# Editing a nanobody against a CHY-type domain

We start with a nanobody that rests its CDR2 and CDR3 loops on a CHY-type domain-containing protein, mostly along loops near the target's N-terminus.

Starting design: QVQLQESGGGLVQAGGSLRLSCAASEHSDSIKAAGWFRQAPGKEREFVAAIFVSGGRPYYADSVKGRFTISRDNAKRTQYLQMSSLKPEDTAVYYCAASKRNILGRREKYYSYWGQGTQVTVSS

Target: MPTIQGFPIDDETRCIHYQQEIDVVAIQFACCGQFYPCYKCHAESVGHEIKTWPKSEFGANAIYCGKCRKTMAISDYLEKGECTHCGTRFNPGCARHYHIYFDV

Co-folded model of the target and the binder:
């Protein structure tokens, strides 16, 4: 189970920036390999520049579900917007920020 | 065993300021976050503020954001709550808390150590 960095406020990866019931995803960052609830948590925690995941690496299990505490592939996350293990739906508004994390 | 002790409570006029302090009886490397909660008569204890021992951006309840400031002096093992622009609705017993979790939790279940509470009364 990965350690969630940044500013989480509960066991389901909600953070000081995004606190809706469906804000239950954390992302492993390509630049450092650490899991953060959101890009703002990352930016406020580190001093290096963010790096996106290249498309060739979308098979990586870089998506953490805060509900069931399992990881899933980037490609499945981008396609479905929900957890492949427990079926919980993630906040669809996160799609506006996919380009921050992934080369899309 | 870590024990927490609040001080600085009292009676203050609406619009006034008050600073609460909370000292820990001993150092513990397992403490990751400091928190403040409050309980008004007849209500459940509610979250006020939290900050990591390591520092960083504090987390505040919406009702106190912009008026209250949490801080910590690690050398003195003391956490503070600076309260400004106080309102009658801020009247409560205030509790300091400490967490072993790497979470700025708003729920009591995230906190392992609690003080006995200090009364804050805001008069109109």
């Amino acid at each position: 189970m990965p350690t969630i960095q940044g500013f989480p406020i509960d066991d389901e990866t909600r953070c000081i920036h995004y606190q809706q019931e469906i804000d239950v995803v954390a992302i492993q960052f390509a630049c450092c390999g650490q899991f953060y609830p959101c890009y703002k948590c990352h930016a406020e925690s580190v001093g290096h520049e963010i790096k996106t995941w290249p498309k060739s690496e979308f098979g990586a299990n870089a998506i953490y579900c805060g509900k069931c505490r399992k990881t899933m592939a980037i490609s499945d996350y981008l396609e479905k917007g929900e957890c492949t293990h427990c079926g919980t739906r993630f906040n669809p508004g996160c799609a506006r920020h996919y380009h921050i994390y992934f080369d899309v | 065993q870590v024990q927490l002790q609040e001080s600085g409570g009292g009676l203050v006029q609406a619009g006034g300021s008050l600073r609460l302090s909370c000292a820990a009886s001993e150092h513990s490397d397992s403490i990751k976050a400091a928190g403040w909660f409050r309980q008004a008569p007849g209500k459940e204890r509610e979250f006020v503020a939290a900050i990591f021992v390591s520092g960083g951006r504090p987390y505040y309840a919406d009702s106190v954001k912009g008026r209250f400031t949490i801080s910590r002096d690690n050398a003195k093992r003391t956490q503070y709550l600076q309260m400004s622009s106080l309102k009658p609705e801020d009247t409560a017993v205030y509790y300091c808390a400490a967490s072993k979790r790497n979470i700025l939790g708003r729920r009591e279940k995230y906190y392992s150590y609690w003080g006995q509470g200090t009364q804050v009364t805001v008069s109109s």

Numbering is sequential along each chain, with no antibody scheme. Every structure and binding effect here is computed; nothing is measured.

In CDR2, Phe52 lies against target Phe7, Arg57 forms a salt bridge with target Glu44, and Tyr59 covers target Ile9 and Ile16 while hydrogen-bonding to target Gln19. In CDR3, Ile103 and Leu104 follow the target from Phe7 to Asp11, and Arg101 and Tyr110 meet the acidic end of that stretch.

## Step 1: Asp29 and Gly55

Our first edits are p.Asp29Ser and p.Gly55Phe. Neither original residue keeps steady contact with the target.

The variant ranks far worse than the start, with no reliable pose. Perhaps the new ring crowds its neighbours, but we cannot separate the edits.

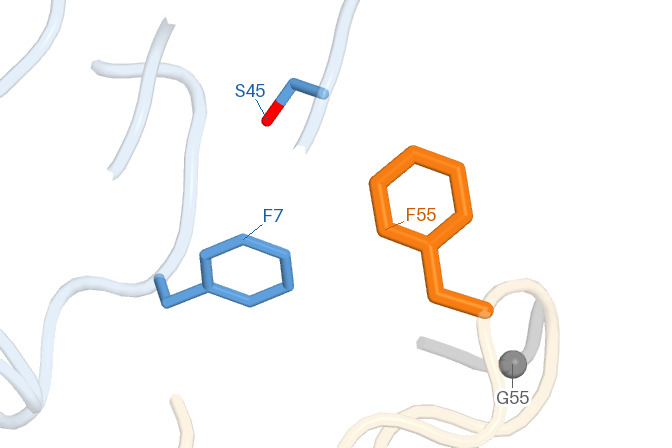
The p.Gly55Phe edit, with the old residue gray, the new one orange, and target Phe7 and Ser45 blue. These views use one predicted model apiece and draw its polar contacts as dashes; the text follows the consensus of the predictions, so the two can differ.

## Step 2: Gly55 and Arg57

From the start again, p.Gly55Phe joins p.Arg57Ile. The arginine touches target Ile16 and pairs with target Glu44.

Computed binding goes down sharply, and the pose is uncertain. Phe55 is common to both steps, which suggests it fits poorly in these surroundings.

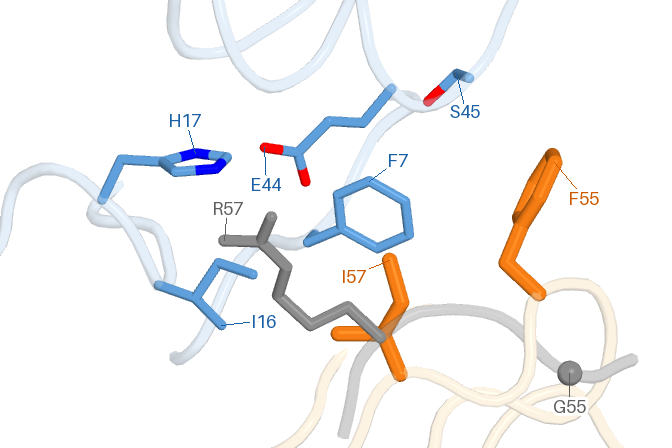
Edits p.Arg57Ile and p.Gly55Phe, with target Phe7, Ile16, Glu44 and Ser45.

## Step 3: Leu104, Arg106 and Tyr110

Next come p.Leu104Ala, p.Arg106Lys and p.Tyr110Lys. Leu104 touches target Phe7 and shares a backbone hydrogen bond with target Pro8. Arg106 grazes target Ile9 and Gln19, while Tyr110 covers target Asp10 and Asp11, hydrogen-bonding to the latter's backbone.

This ranks far below the start. With no dependable pose, we can only suspect lost leucine and tyrosine packing.

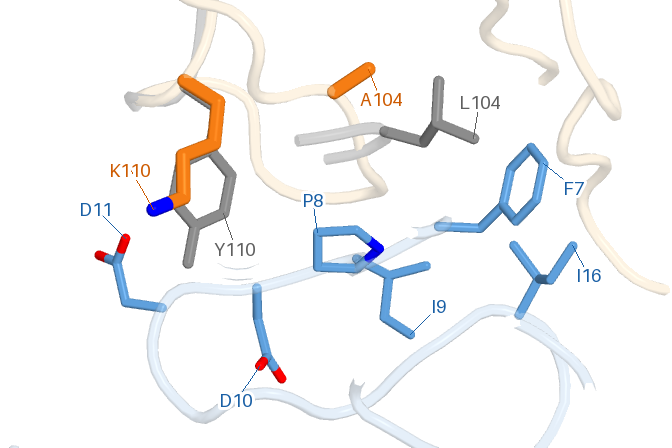
Edits p.Leu104Ala and p.Tyr110Lys, laid onto the earlier pose along target Phe7 to Asp11.

## Step 4: Phe52 and Gly55

Now p.Phe52Ala accompanies p.Gly55Phe. Phe52 leans on target Phe7, while Gly55 has no steady partner.

Computed binding goes up, and we carry both edits forward as the best design so far. Ala52 still touches target Phe7, and Phe55 settles against target Phe7 and Ser45. Asn102 gains a hydrogen bond to the backbone of target Gly6, although Ile103 and Tyr110 stop packing against target Asp11.

Both earlier Phe55 variants retain Phe52, so shrinking position 52 plausibly makes room for the ring. Their other edits keep this an inference.

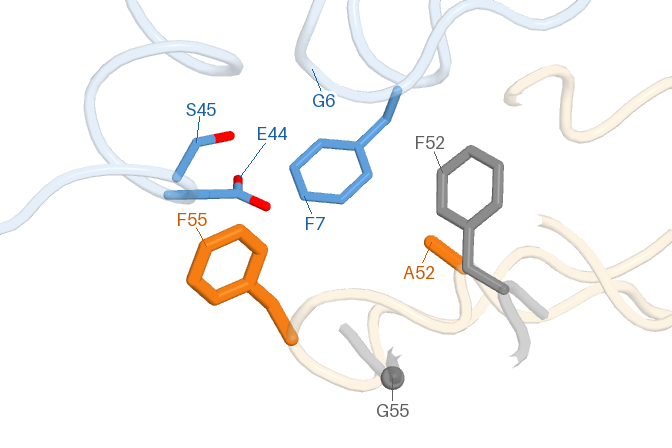
Edits p.Phe52Ala and p.Gly55Phe, with target Gly6, Phe7, Glu44 and Ser45.

## Step 5: Arg101 and Leu104

On that design we make p.Arg101Trp and p.Leu104Glu. Arg101 forms a salt bridge with target Asp11, and Leu104 bonds backbone to backbone with target Pro8.

The result ranks much worse and cannot be placed reliably. Removing a positive charge and adding a negative one probably suits this acidic stretch poorly.

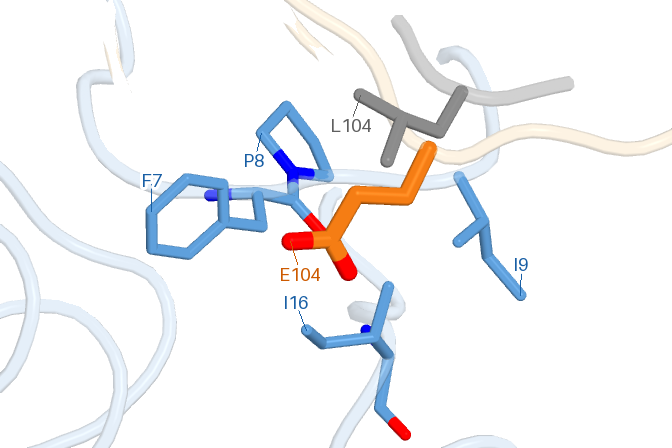
Edit p.Leu104Glu on the earlier pose, with target Phe7, Pro8, Ile9 and Ile16.

## Step 6: Tyr59, Ile103 and Tyr110

Consider p.Tyr59Ala, p.Ile103Gln and p.Tyr110Arg. Tyr59 contacts target Ile9, Ile16 and Gln19, Ile103 lies along target Pro8 to Asp10, and Tyr110 rests on target Asp10.

Computed binding goes far down, leaving no clear pose. Stripping nonpolar surface from both loops is a likely cause.

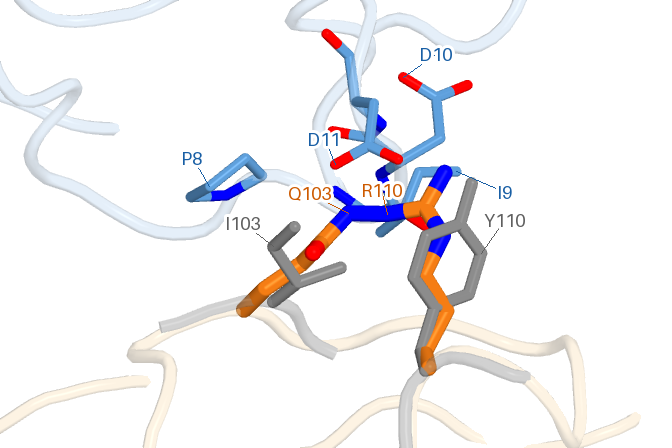
Edits p.Ile103Gln and p.Tyr110Arg on the earlier pose, along target Pro8 to Asp11.

## Step 7: Tyr59 and Arg101

With p.Tyr59Trp and p.Arg101Trp, tryptophans replace the hydrogen-bond partner of target Gln19 and the salt-bridge partner of target Asp11.

The pair ranks far worse, and its placement is unresolved. A bulky, neutral indole may reproduce neither interaction.

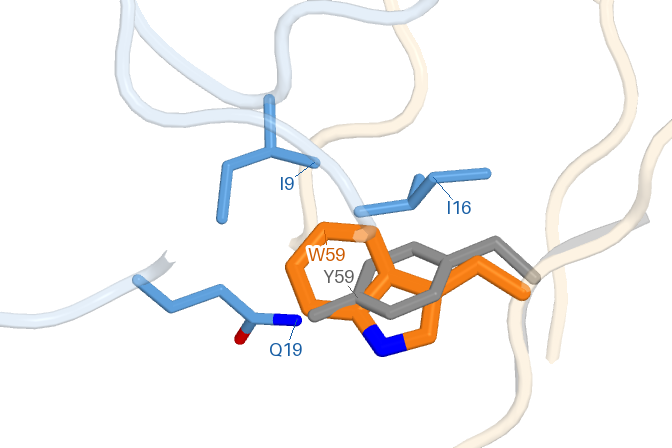
Edit p.Tyr59Trp on the earlier pose, with target Ile9, Ile16 and Gln19.

## Step 8: Phe55, Arg101 and Tyr110

Here we have p.Phe55Trp, p.Arg101Trp and p.Tyr110Val. Phe55 touches target Phe7 and Ser45, Arg101 pairs with target Asp11, and Tyr110 meets target Asp10.

Computed binding goes down steeply, and the nanobody sits differently. Trp55 only brushes target Thr3, Trp101 lies against target Asp11 and Arg69, and Val110 meets target Ile9 and Asp10. The new packing apparently cannot replace the lost aromatic contact and salt bridge.

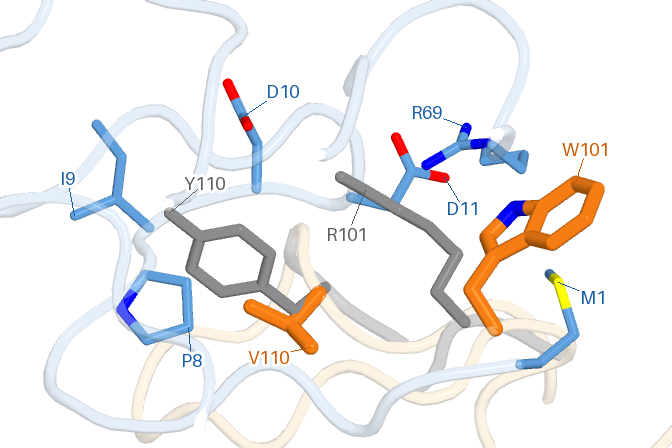
Edits p.Tyr110Val and p.Arg101Trp, with the old binder laid onto the new pose, and target Ile9, Asp10, Asp11 and Arg69.

## Step 9: Tyr59, Asn102 and Tyr110

Take p.Tyr59Phe, p.Asn102Gln and p.Tyr110Arg. Tyr59 hydrogen-bonds to target Gln19, Asn102 to the backbone of target Gly6, and Tyr110 touches target Asp10.

The variant ranks far worse, without a trustworthy pose. Even conservative edits might break hydrogen bonds: phenylalanine lacks the hydroxyl, and glutamine holds its amide farther out. Arg110 may also contribute.

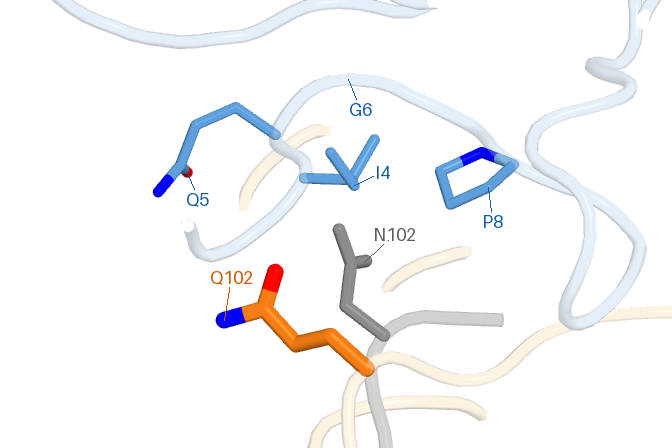
Edit p.Asn102Gln on the earlier pose, with target Ile4, Gln5, Gly6 and Pro8.

## Step 10: Ser54, Arg57 and Arg101

The edits are p.Ser54Thr, p.Arg57Pro and p.Arg101Lys. Ser54 has no lasting contact, Arg57 reaches target Phe7, Ile16 and Glu44, and Arg101 pairs with target Asp11.

We see computed binding go down heavily. Pro57 touches the same residues without a salt bridge, while neither Thr54 nor Lys101 holds a steady contact. Positive charge alone may be insufficient at 101, though proline could also strain CDR2.

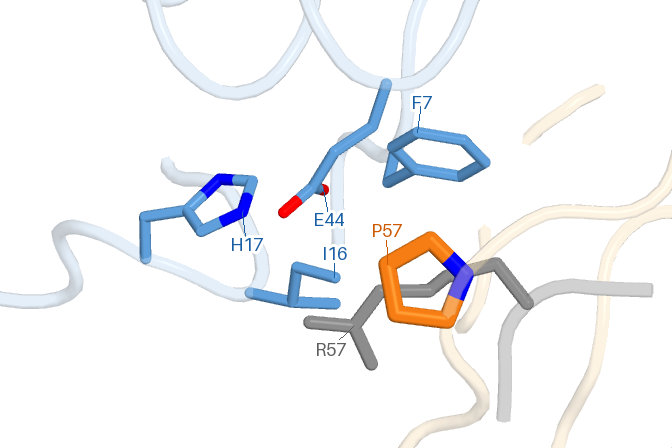
Edit p.Arg57Pro, with target Phe7, Ile16, His17 and Glu44.

## Step 11: Tyr59, Asn102 and Leu104

Now come p.Tyr59Trp, p.Asn102Ser and p.Leu104Phe. The old residues hydrogen-bond to target Gln19, Gly6 and Pro8, respectively.

This combination ranks much worse, and no convincing pose emerges. The larger rings may crowd the interface, or serine may be too short.

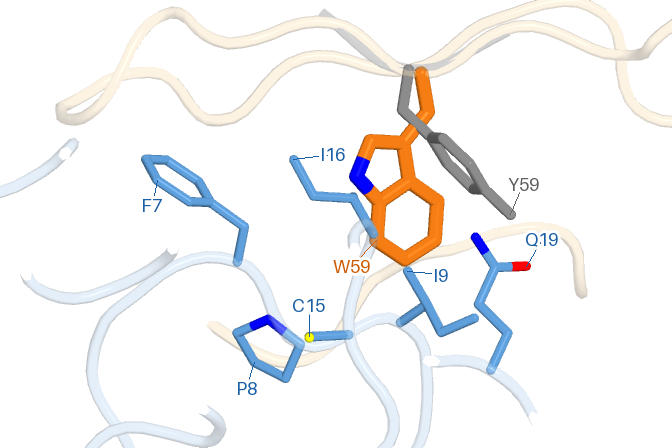
Edit p.Tyr59Trp on the earlier pose, with target residues including Ile9, Ile16 and Gln19.

## Step 12: Tyr59 and Gly105

We pair p.Tyr59Phe with p.Gly105Lys. Tyr59 covers target Ile9 and Ile16 and bonds to target Gln19, while Gly105 skims target Ile9.

Computed binding goes far down, with the pose in doubt. Either the missing hydroxyl or added bulk at 105 could be responsible.

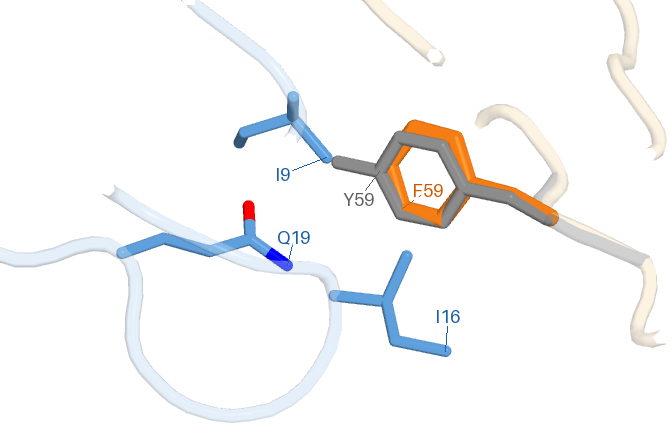
Edit p.Tyr59Phe on the earlier pose, with target Ile9, Ile16 and Gln19.

## Step 13: Ser54, Tyr59 and Tyr110

Next are p.Ser54Asp, p.Tyr59Met and p.Tyr110Ser. Ser54 lacks a steady partner, Tyr59 contacts target Ile9, Ile16 and Gln19, and Tyr110 touches target Asp10.

Against the best design so far, this ranks far worse. There is no firm pose to inspect, but losing both flat rings plausibly costs packing.

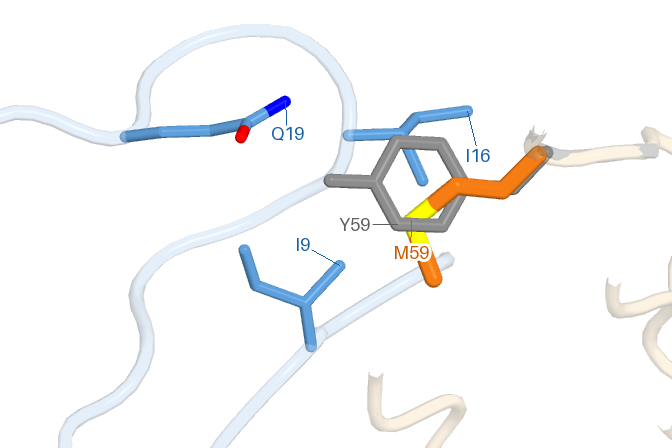
Edit p.Tyr59Met on the earlier pose, with target Ile9, Ile16 and Gln19.

## Step 14: Ser54, Arg101 and Leu104

Amides arrive with p.Ser54Asn, p.Arg101Gln and p.Leu104Asn. Ser54 makes no regular contact, Arg101 pairs with target Asp11, and Leu104's backbone bonds to target Pro8.

Computed binding goes down markedly, and placement is unreliable. Neutral glutamine cannot form a salt bridge, which may explain part of this large loss.

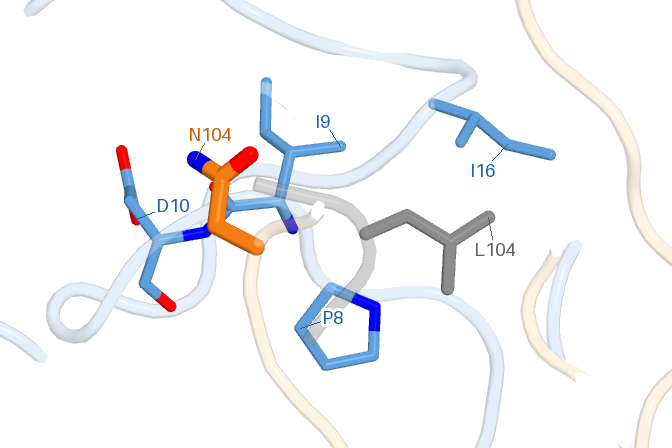
Edit p.Leu104Asn on the earlier pose, with target Pro8, Ile9, Asp10 and Ile16.

## Step 15: Tyr59 and Ile103

Here p.Tyr59Met joins p.Ile103Arg. The tyrosine meets target Ile9, Ile16 and Gln19, and the isoleucine follows target Pro8 to Asp10.

The design ranks far worse and has no settled pose. Despite the acidic residues nearby, added positive charge seems unable to offset disturbed packing.

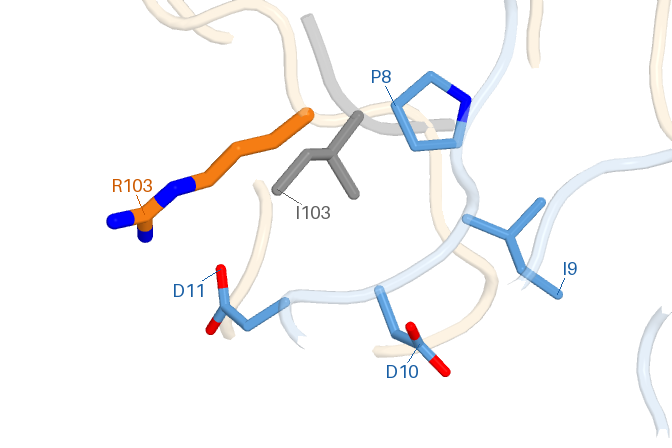
Edit p.Ile103Arg on the earlier pose, along target Pro8 to Asp11.

## Step 16: Lys32, Arg57 and Lys100

Consider p.Lys32Asn, p.Arg57Ile and p.Lys100Glu. Neither lysine steadily contacts the target, while Arg57 touches target Phe7 and Ile16 and forms a salt bridge with target Glu44.

This ranks better, so all three edits enter the best design so far. Ile57 keeps only the contact with target Phe7, and Asn32 and Glu100 find no steady partners. Meanwhile, Ile103 and Tyr110 regain their packing against target Asp11.

The salt bridge at 57 thus appears dispensable here. Isoleucine suits an aromatic neighbour, but it also occurs in step 2, beside Phe52, so context may matter. The contacts do not reveal which edit helps.

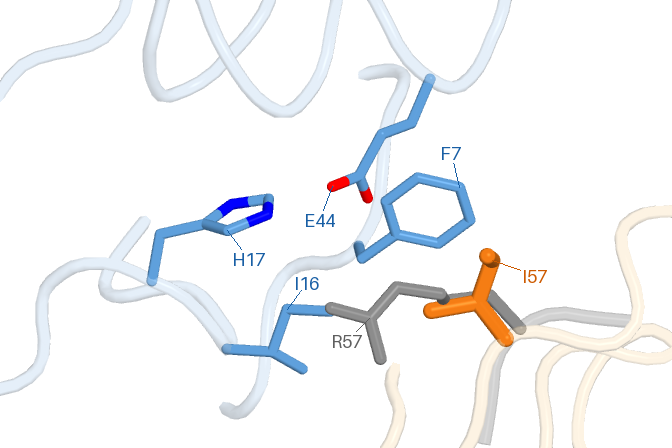
Edit p.Arg57Ile, with target Phe7, Ile16, His17 and Glu44.

## Step 17: Pro58, Leu104 and Arg106

To this design we add p.Pro58Arg, p.Leu104Asp and p.Arg106Lys. Pro58 grazes target Ile16, Leu104's backbone bonds to target Pro8, and Arg106 brushes target Ile9.

Computed binding goes down sharply, with no reliable pose. Every replacement of Leu104 accompanies a large loss, always alongside other edits. Its side chain may help position the loop for that backbone bond.

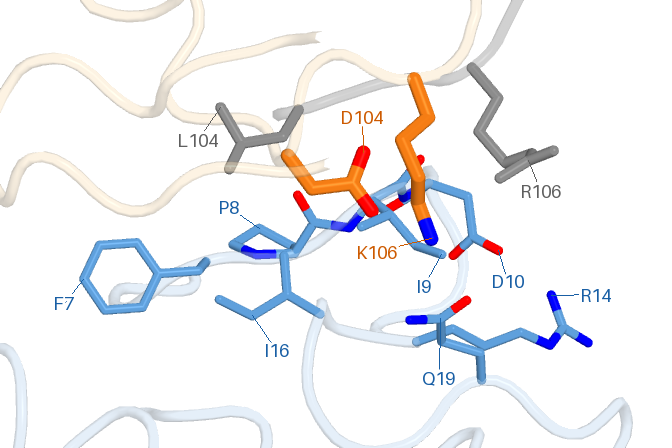
Edits p.Leu104Asp and p.Arg106Lys on the earlier pose, with target Phe7 to Asp10, Ile16 and Gln19.

## Step 18: Phe55, Ile103 and Gly105

Take p.Phe55Met, p.Ile103Leu and p.Gly105Phe. Phe55 rests on target Phe7 and Ser45, Ile103 spans target Pro8 to Asp11, and Gly105 just reaches target Ile9.

The variant ranks far worse, and its pose is unclear. All the new side chains are hydrophobic, so shape probably matters too.

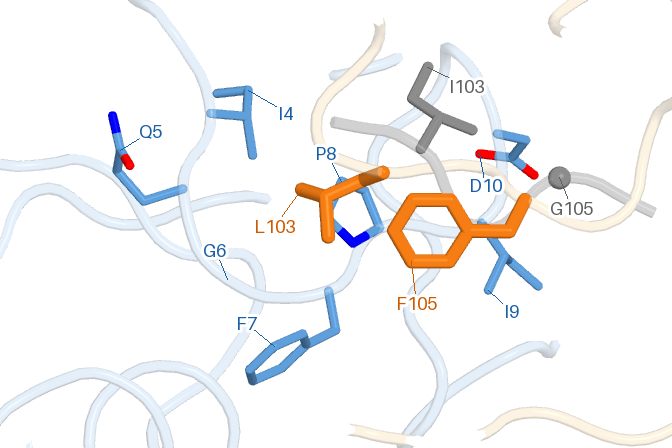
Edits p.Ile103Leu and p.Gly105Phe on the earlier pose, along target Ile4 to Asp10.

## What this target wants

The overall best design comes from step 16 and carries p.Lys32Asn, p.Phe52Ala, p.Gly55Phe, p.Arg57Ile and p.Lys100Glu. It ranks far better than the start, and its interface is predicted with moderate confidence.

Final design: QVQLQESGGGLVQAGGSLRLSCAASEHSDSINAAGWFRQAPGKEREFVAAIAVSFGIPYYADSVKGRFTISRDNAKRTQYLQMSSLKPEDTAVYYCAASERNILGRREKYYSYWGQGTQVTVSS

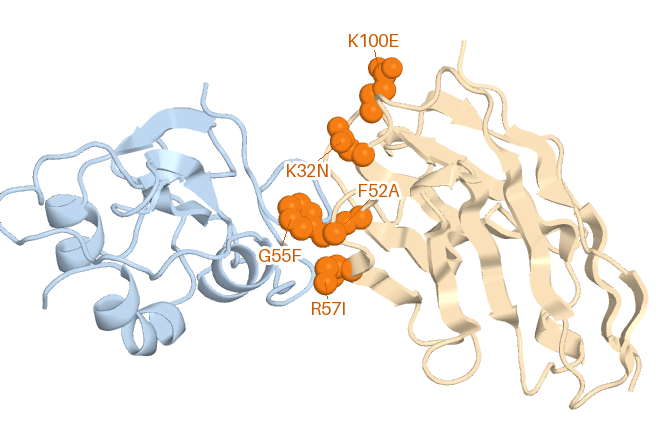
The final complex, with the target pale blue, the binder pale orange, and side chains that differ from the start as orange spheres.

Because the edits come in groups, single-position preferences remain inferences. Around target Phe7, the predictions favor a nonpolar cluster: small Ala52, aromatic Phe55 and branched Ile57. They favor tyrosine at binder position 59, with a ring for target Ile9 and Ile16 and a hydroxyl for target Gln19.

In CDR3, they favor Arg101 pairing with target Asp11, and the short amide Asn102 hydrogen-bonding to the backbone of target Ile4 and Gly6. Branched Ile103 lines target Pro8 to Asp11, Leu104 keeps its backbone bond to target Pro8, and aromatic Tyr110 covers target Asp10 and Asp11.

The predictions argue against phenylalanines at both 52 and 55, acidic residues at 104, bulk at 105, and replacing the binder's Tyr59, Arg101, Ile103 or Tyr110. Where this nanobody already fits closely, even a similar side chain may be a poor substitute.